Nanobody swaps against a Deinococcus STAS-like domain-containing protein

A loop phenylalanine marks this site on a STAS-like domain-containing protein from Deinococcus, and the starting nanobody gathers its CDR2 side chains around it. Nearby, CDR3 meets the target's helices through a mix of hydrogen bonds and packing.

Target sequence: MMMSKVYSKMDFFTLKIAEFLGTEICISQSDGEKVFKEIYSRFQRNERVNLSFANVKFLISAFLNPSLGMLYKYYTPEYLNENLKLSEIAPSQMAMVKEVLRNAKEYYNDQQKAMRDLEDAEESI

Starting nanobody: QVQLVESGGGLVQAGGSLRLSCAASGFTQRIYGMAWYRQAPGKEREWVAAIIVSTGLTKYADSVKGRFTISRDNAKNTVYLQMNSLKPEDTAVYYCYVDLFRDYWGQGTQVTVSA

A model of the two together, with the target as the first chain:
């Protein structure tokens, strides 16, 4: 009998936000930065990440932008689609997560294009 | 253009009270959440209190639980922070935050609590 369970991606490390931070309240910019650094570090080691929102009870964009939005500064949407999975997002939080990510994707895509143009010139963004 | 107008800061003696308000305007989307953060000199900005608009769910930092109350006037898109039993360590610039799936911050209002 073949195992019929679909394992969506092998070799994903599951990072549980609430366990990692020691809190179910995800609204702090500094906690967002901690999550970003962990994901970034694992990507630099060629690991794939499943970021789990299990037990996250309070979530706002001030956390999500420095945690997930910031990934679009360093990685393409294509890389993130292949190497980052988001799981266990509560239905009431889904729209906010999607909109924050869409805004970050658009922002950094425009920023990367502008940055390429500015590399012949002077200023940081 | 989202605009946030903060008011209610000032100088107060320890044990006193202040009520901060923040009126948000210049948007057509619904507000997902509103919050207060604060920053003392030389420290990182920290959250104080937050409210999710659709549920009315509130959360507070441990340092202010039982002393501060966040509330909201739905008709005015205004958030309040009632600060009671103020302590010198509450001295900071207080920032209004509005979540429209993007971060919008006020300019800040100074709260100074003298011993």
């Amino acid at each position: 009998m073949m195992m019929s369970k679909v394992y969506s991606k092998m070799d994903f490390f599951t990072l549980k936000i609430a366990e990692f931070l020691g809190t179910e309240i995800c609204i702090s910019q500094s906690d967002g930065e901690k999550v970003f650094k962990e994901i970034y570090s694992r990507f630099q080691r060629n690991e794939r990440v499943n970021l789990s929102f299990a037990n996250v009870k309070f979530l706002i964009s001030a956390f999500l932008n420095p945690s997930l939005g910031m990934l679009y500064k360093y990685y393409t949407p294509e890389y993130l689609n292949e190497n980052l999975k988001l799981s266990e997002i509560a239905p009431s939080q889904m729209a906010m997560v999607k909109e924050v990510l869409r805004n970050a994707k658009e922002y950094y895509n425009d920023q990367q294009k502008a940055m390429r143009d500015l590399e012949d010139a002077e200023e940081s963004i | 253009q989202v605009q946030l107008v903060e008011s209610g800061g000032g100088l107060v003696q320890a044990g006193g009270s202040l009520r901060l308000s923040c009126a948000a305007s210049g948007f057509t989307q619904r507000i997902y959440g509103m919050a207060w953060y604060r920053q003392a000199p030389g420290k990182e900005r920290e959250w104080v209190a937050a409210i999710i608009v659709s549920t009315g769910l509130t959360k507070y930092a441990d340092s202010v639980k039982g002393r501060f109350t966040i509330s909201r006037d739905n008709a005015k898109n205004t958030v309040y922070l009632q600060m009671n039993s103020l302590k010198p360590e509450d001295t900071a610039v207080y920032y209004c935050y509005v979540d429209l799936f993007r971060d919008y911050w006020g300019q800040g209002t100074q709260v100074t609590v003298s011993a």

The structures and binding effects here are a prediction model's presumably sensible guesses, with nothing measured. Numbering is sequential along each chain, not by an antibody scheme. Every swap is in the binder, and each design is built on and compared with the reference, the best design so far.

Tyr32Ile, Ala50Val and Asp103His together are expected to reduce affinity sharply. In the starting reference, Tyr32 in CDR1 hydrogen-bonds to the backbone of target Leu59, Ala50 in CDR2 rests against target Phe58, and Asp103 in CDR3 hydrogen-bonds to target Asn65 and the Ala62 backbone. The variant has no reliable pose, so its contacts are unknown.

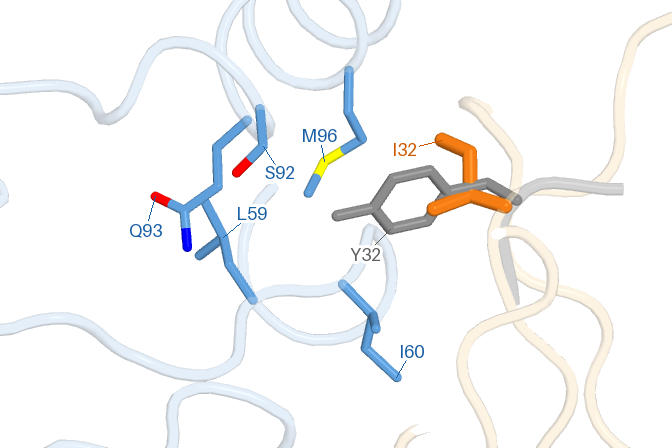
Tyr32Ile overlaid on the reference pose near target Leu59 and Met96, with the old side chain gray, the new one orange and target residues blue. In every panel, a dashed line is a polar contact in that particular model; a bond that most other predictions lack is treated as absent in the text.

With Ala50Met, Arg102Tyr and Asp103Met, the nanobody is predicted to bind far more weakly. Arg102 in CDR3 lies against target Asn103 in the reference. No dependable complex emerges, but methionine may crowd target Phe58 from position 50 and cannot reproduce aspartate's hydrogen bonds at 103.

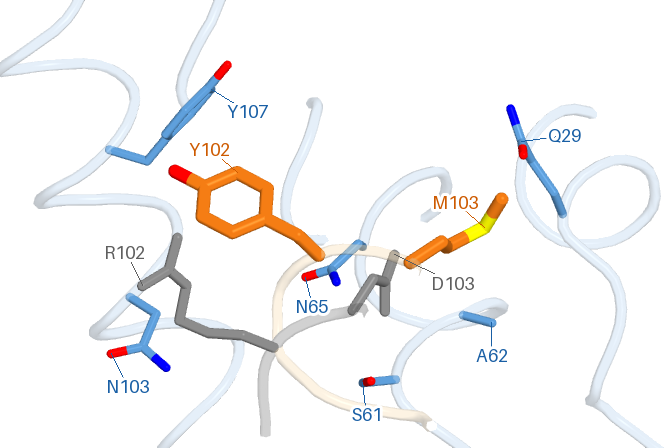
Asp103Met and Arg102Tyr with target Ala62, Asn65 and Asn103.

Leu57Phe with Arg102Asp is expected to hurt badly. The first enlarges a CDR2 side chain touching target Phe58, and the second shortens the one beside target Asn103 and reverses its charge. Either could explain why the binder can no longer be placed with confidence.

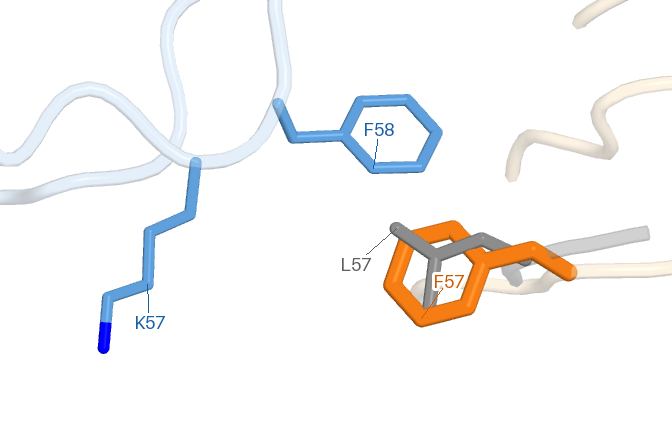
Leu57Phe overlaid on the reference pose beside target Lys57 and Phe58.

The design pairing Ile52Leu and Asp103Glu is far inferior by the score. Ile52 in CDR2 touches target Phe58, and Asp103 bonds to target Ala62 and Asn65. Both swaps preserve chemical character, and these contacts do not explain why the pose becomes uncertain.

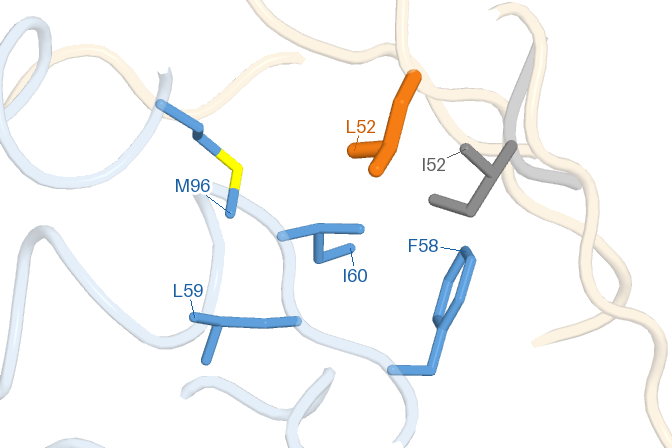
Ile52Leu with target Phe58, Leu59 and Ile60.

Ser54Asp with Asp103Glu is expected to enhance affinity. The longer Glu103 gives up the backbone bond to target Ala62, keeps the bond to Asn65 and lies against Ser61, Ala62 and Asn65. Binder Arg102 also gains a hydrogen bond to target Asn103. Position 54 in CDR2 has no lasting contact before or after, so the visible changes are in CDR3, although neither swap is tested alone. Both enter the reference.

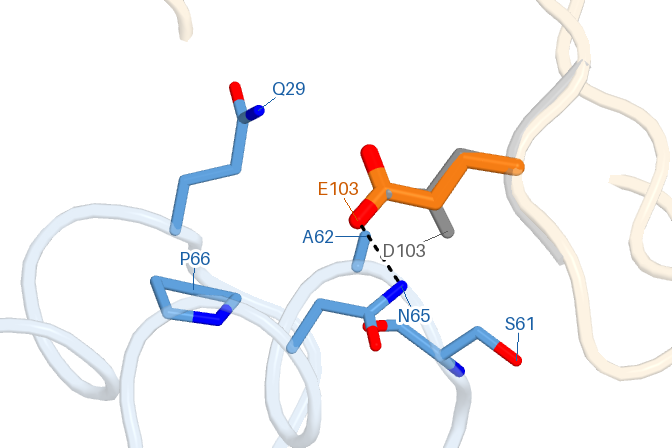
Asp103Glu with target Ser61, Ala62 and Asn65.

Combining Ile52Leu, Tyr97Val and Phe101Tyr is expected to reduce affinity greatly. In the reference CDR3, Tyr97 covers target Ile60 and Ala62 and hydrogen-bonds to the latter's backbone, while Phe101 leans on target Met96 and Glu99. The new placement is unreliable, perhaps because valine lacks tyrosine's reach and hydroxyl.

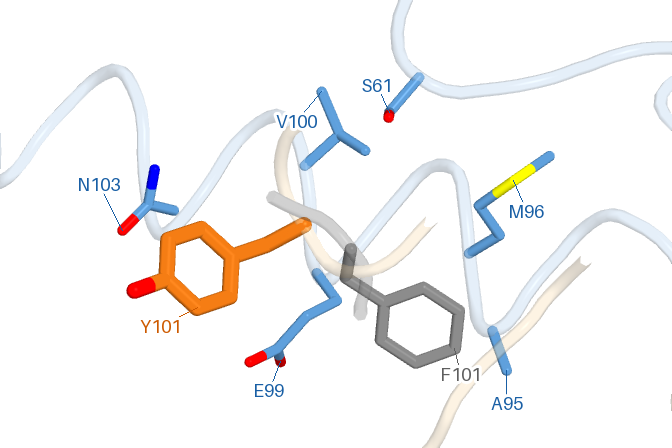
Phe101Tyr with target Met96, Glu99 and Asn103.

With Arg30Pro, Gly33Ala and Ile52Leu, the nanobody is predicted to bind more tightly. In CDR1, position 30 still has no steady contact, while the new methyl of Ala33 grazes target Ile60. Leu52 keeps the contact with target Phe58, and binder Phe101 now also reaches target Ala95. The CDR1 swaps may help by stiffening the loop, and leucine at 52 is evidently acceptable in this setting. All three carry forward.

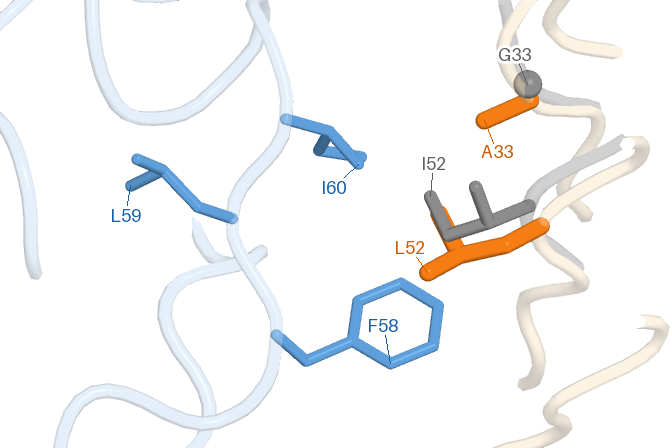
Ile52Leu and Gly33Ala with target Phe58, Leu59 and Ile60.

Lys59Leu, Asp99Leu and Arg102Leu are expected to hurt severely. Lys59 in CDR2 spans target Ile25 and Phe58, Asp99 in CDR3 hydrogen-bonds to both backbone and side chain of target Ser61, and Arg102 bonds to target Asn103. Leucine side chains cannot make such bonds, a plausible reason that no clear pose remains.

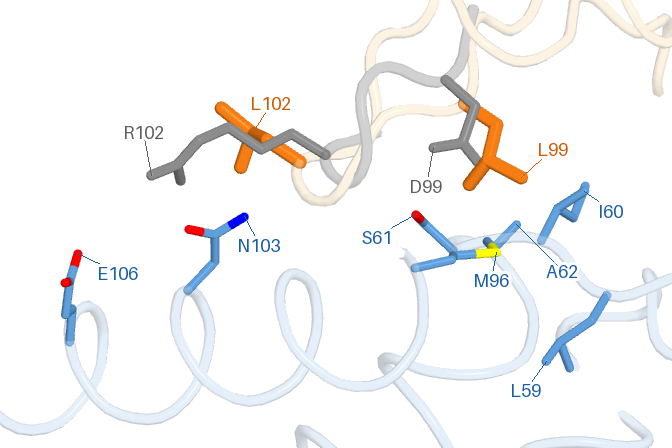
Asp99Leu and Arg102Leu overlaid on the reference pose near target Ser61 and Asn103.

Tyr32Phe plus Ala50Ser gives a much inferior design by the score. One removes the hydroxyl that presumably bonds to target Leu59, and the other puts a hydroxyl against target Phe58, where burying it may be costly. The pose is too uncertain to separate these effects.

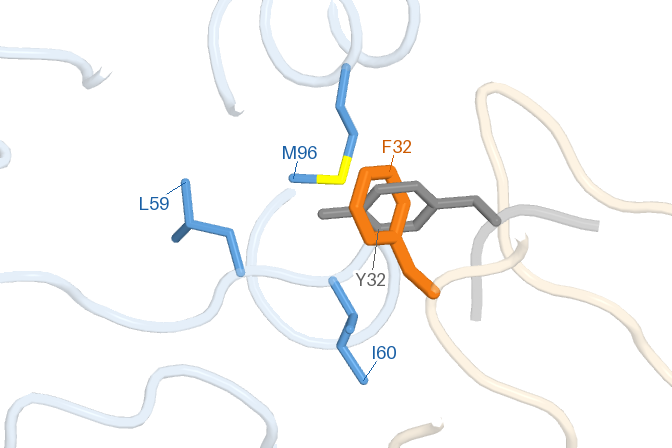
Tyr32Phe with target Leu59, Ile60 and Met96.

The design with Leu100Asn, Arg102Tyr and Glu103Asp is predicted to bind much more weakly. Leu100 in CDR3 has no steady target partner, whereas Arg102 and Glu103 bond to target Asn103 and Asn65, respectively. Replacing the arginine and shortening the acid may disturb those bonds, though there is no trustworthy pose to check.

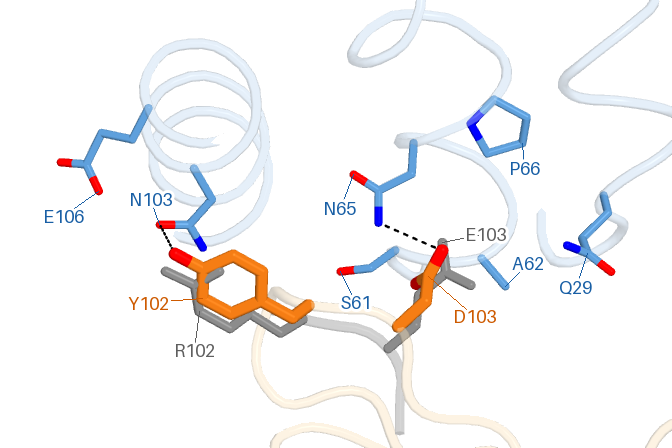
Glu103Asp and Arg102Tyr with target Ala62, Asn65 and Asn103.

Together, Tyr97Ile and Arg102Thr are expected to reduce affinity steeply. Both bring in shorter, beta-branched side chains, which may fall short of target Ala62 and Asn103, where the originals make hydrogen bonds. The binder's position is left unresolved.

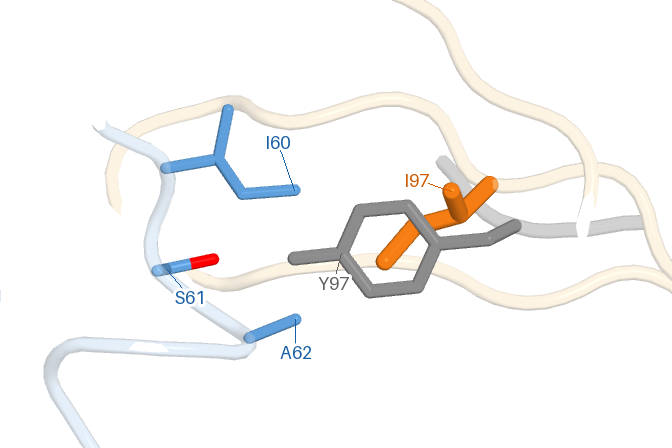
Tyr97Ile with target Ile60, Ser61 and Ala62.

Leu52Val, Phe101Thr and Arg102Gly are expected to hurt a great deal. They trim the side chain on target Phe58, remove the ring lying across target Ala95, Met96 and Glu99, and delete the side chain beside target Asn103. Lost contact surface probably accounts for the lack of a settled pose.

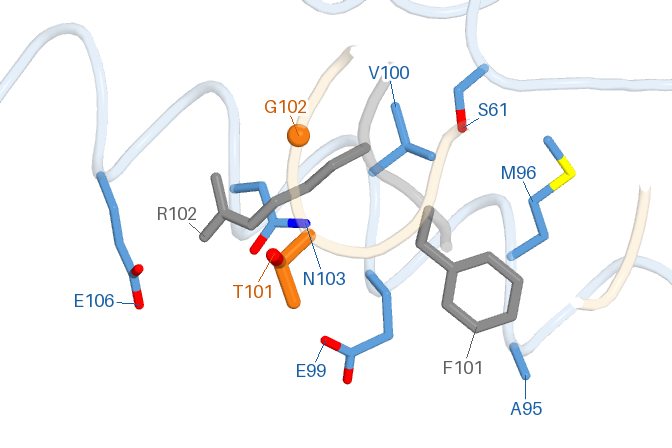
Phe101Thr and Arg102Gly overlaid on the reference pose near target Met96, Glu99 and Asn103.

Gln29Ser, Pro30Arg and Leu100Asn leave predicted affinity about unchanged. None of these CDR1 and CDR3 positions holds a steady contact before or after, although framework Tyr37 stops resting against target Ile27. This suggests that Pro30 is dispensable and that Leu100Asn was not the main problem in its earlier combination. The reference stays as it is.

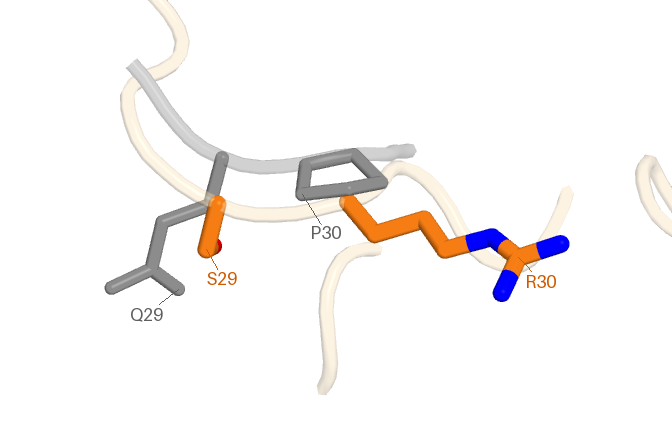
Gln29Ser and Pro30Arg, with no target residue close enough to draw.

Tyr97His, Phe101Pro and Arg102Lys make the design far inferior by the score. Histidine has less reach toward target Ala62, and proline constrains the backbone where Phe101 hydrogen-bonds to target Asn103. Either might underlie the unreliable pose, and keeping a positive charge at 102 does not prevent it.

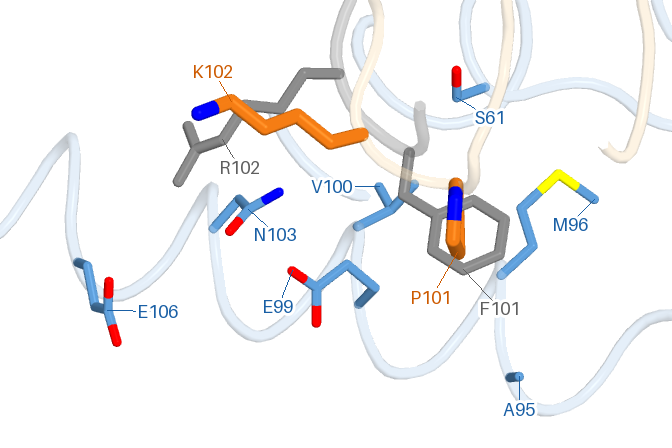
Phe101Pro and Arg102Lys with target Met96, Glu99 and Asn103.

Carrying Lys59Gln, Tyr97Phe and Asp99Ser, the nanobody is predicted to bind far more weakly. Phenylalanine keeps the ring but lacks a hydroxyl for target Ala62, serine is unlikely to match aspartate's bonds to target Ser61, and glutamine puts an amide beside target Ile25 and Phe58. Without a credible pose, lost hydrogen bonding is only an inference.

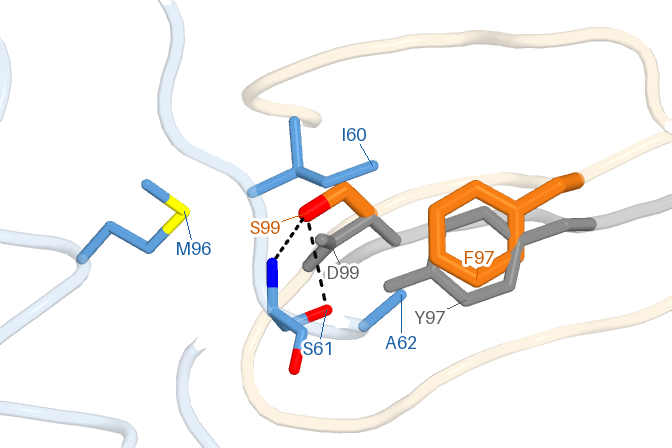
Asp99Ser and Tyr97Phe with target Ile60, Ser61 and Ala62.

Leu57Tyr, Tyr97Ala and Asp99Gly are expected to reduce affinity heavily. Bulk is added beside target Phe58, while the side chains that hold target Ile60, Ser61 and Ala62 are stripped away. The latter seems the likelier cause, but the complex is too uncertain to tell.

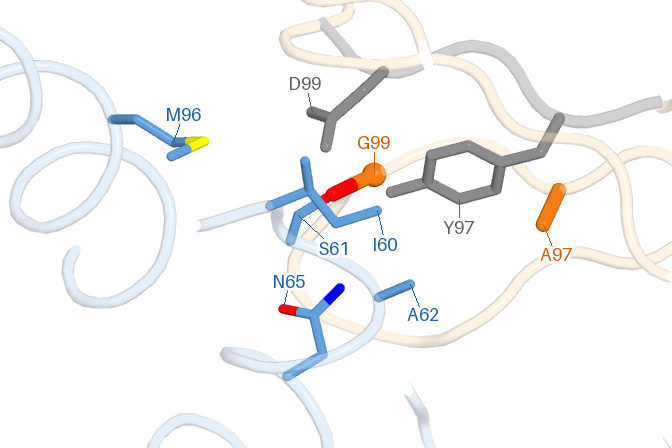
Asp99Gly and Tyr97Ala with target Ile60, Ser61 and Ala62.

Tyr32Val, Leu57Ser and Lys59Val are expected to help. Val59 covers target Ile25 and Phe58 as lysine did, and an uncharged side chain may suit that hydrophobic pair better. Elsewhere the interface thins: Val32 loses the bond to target Leu59 and only brushes Met96, Ser57 hardly reaches target Phe58, and binder Tyr37 loses its packing against target Ile27. The contacts thus do not explain the gain, but they show that Tyr32's hydrogen bond is not essential. This design becomes the reference.

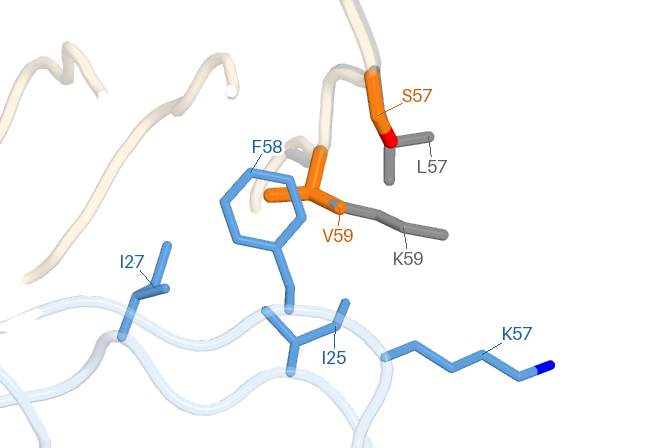
Lys59Val and Leu57Ser with target Ile25 and Phe58.

With Leu52Ser, Ser57Thr and Asp99Pro, binding is predicted to be much weaker. Threonine alters only a marginal contact, but serine at 52 removes hydrophobic cover from target Phe58, and proline removes the carboxylate facing target Ser61. Either loss could explain the poorly defined pose.

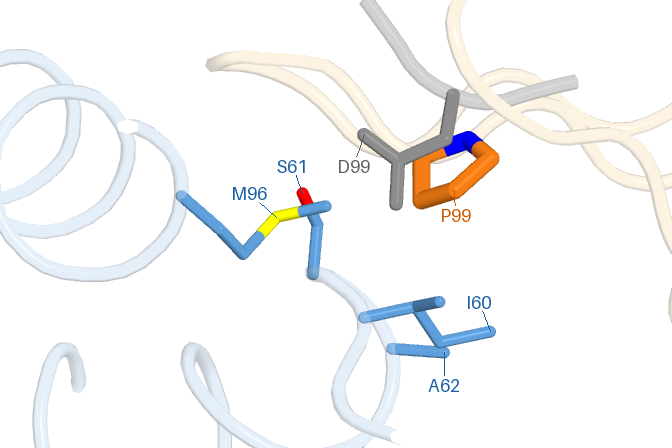
Asp99Pro overlaid on the reference pose near target Ser61 and Met96.

Ser57Thr, Tyr97Trp and Arg102Thr yield a greatly inferior design by the score. Tryptophan may not fit where tyrosine meets target Ile60 and Ala62, and Thr102 may not reach target Asn103, while position 57 had little hold on target Phe58 to lose. No reliable pose confirms this reading.

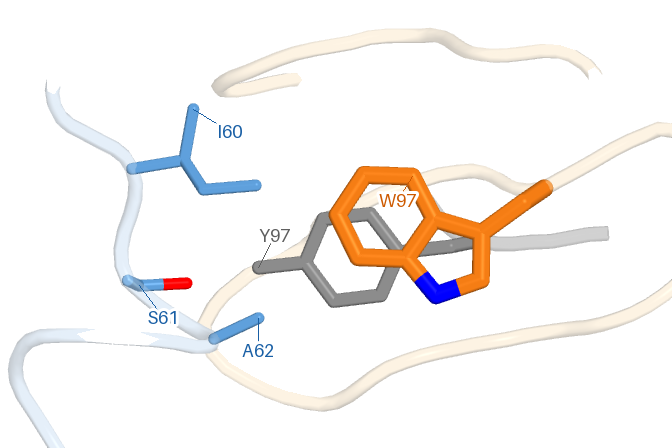
Tyr97Trp with target Ile60, Ser61 and Ala62.

The best design overall carries Arg30Pro, Tyr32Val, Gly33Ala, Ile52Leu, Ser54Asp, Leu57Ser, Lys59Val and Asp103Glu. Its interface is modelled with confidence, and it is predicted to bind far more tightly than the starting nanobody.

Final sequence: QVQLVESGGGLVQAGGSLRLSCAASGFTQPIVAMAWYRQAPGKEREWVAAILVDTGSTVYADSVKGRFTISRDNAKNTVYLQMNSLKPEDTAVYYCYVDLFREYWGQGTQVTVSA

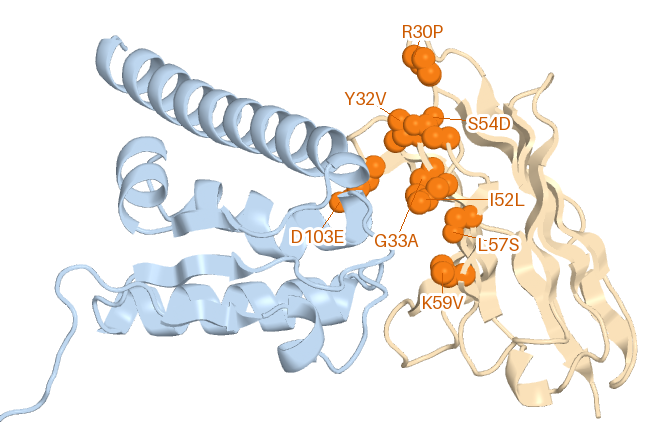
The final complex, with the target pale blue, the binder pale orange and side chains that differ from the start as orange spheres.

The predictions favor a binder that meets the target's Phe58 and Ile25 with compact hydrophobic side chains: alanine at 50, leucine at 52 and valine at 59. Framework residues, never varied here, add support, with Tyr37 bonding to the backbone of target Ile27, Trp47 lying on target Ile25, Ile27 and Ser28, and Trp105 on target Gln29.

Along the helices, they favor a CDR3 that combines rings with hydrogen-bonding groups: Tyr97 for target Ile60 and Ala62, Asp99 for target Ser61, Phe101 for target Ala95, Met96 and Glu99, Arg102 for target Asn103, and an acid at 103, preferably glutamate, for target Asn65. Binder positions 29, 30 and 100 appear tolerant, and 32 and 57 can shrink in a suitable combination. The swaps to avoid are those at binder Ala50, Tyr97, Asp99, Phe101 and Arg102. Every design altering one of them is predicted to bind far more weakly, although each carries other swaps too, so no single position's share is established.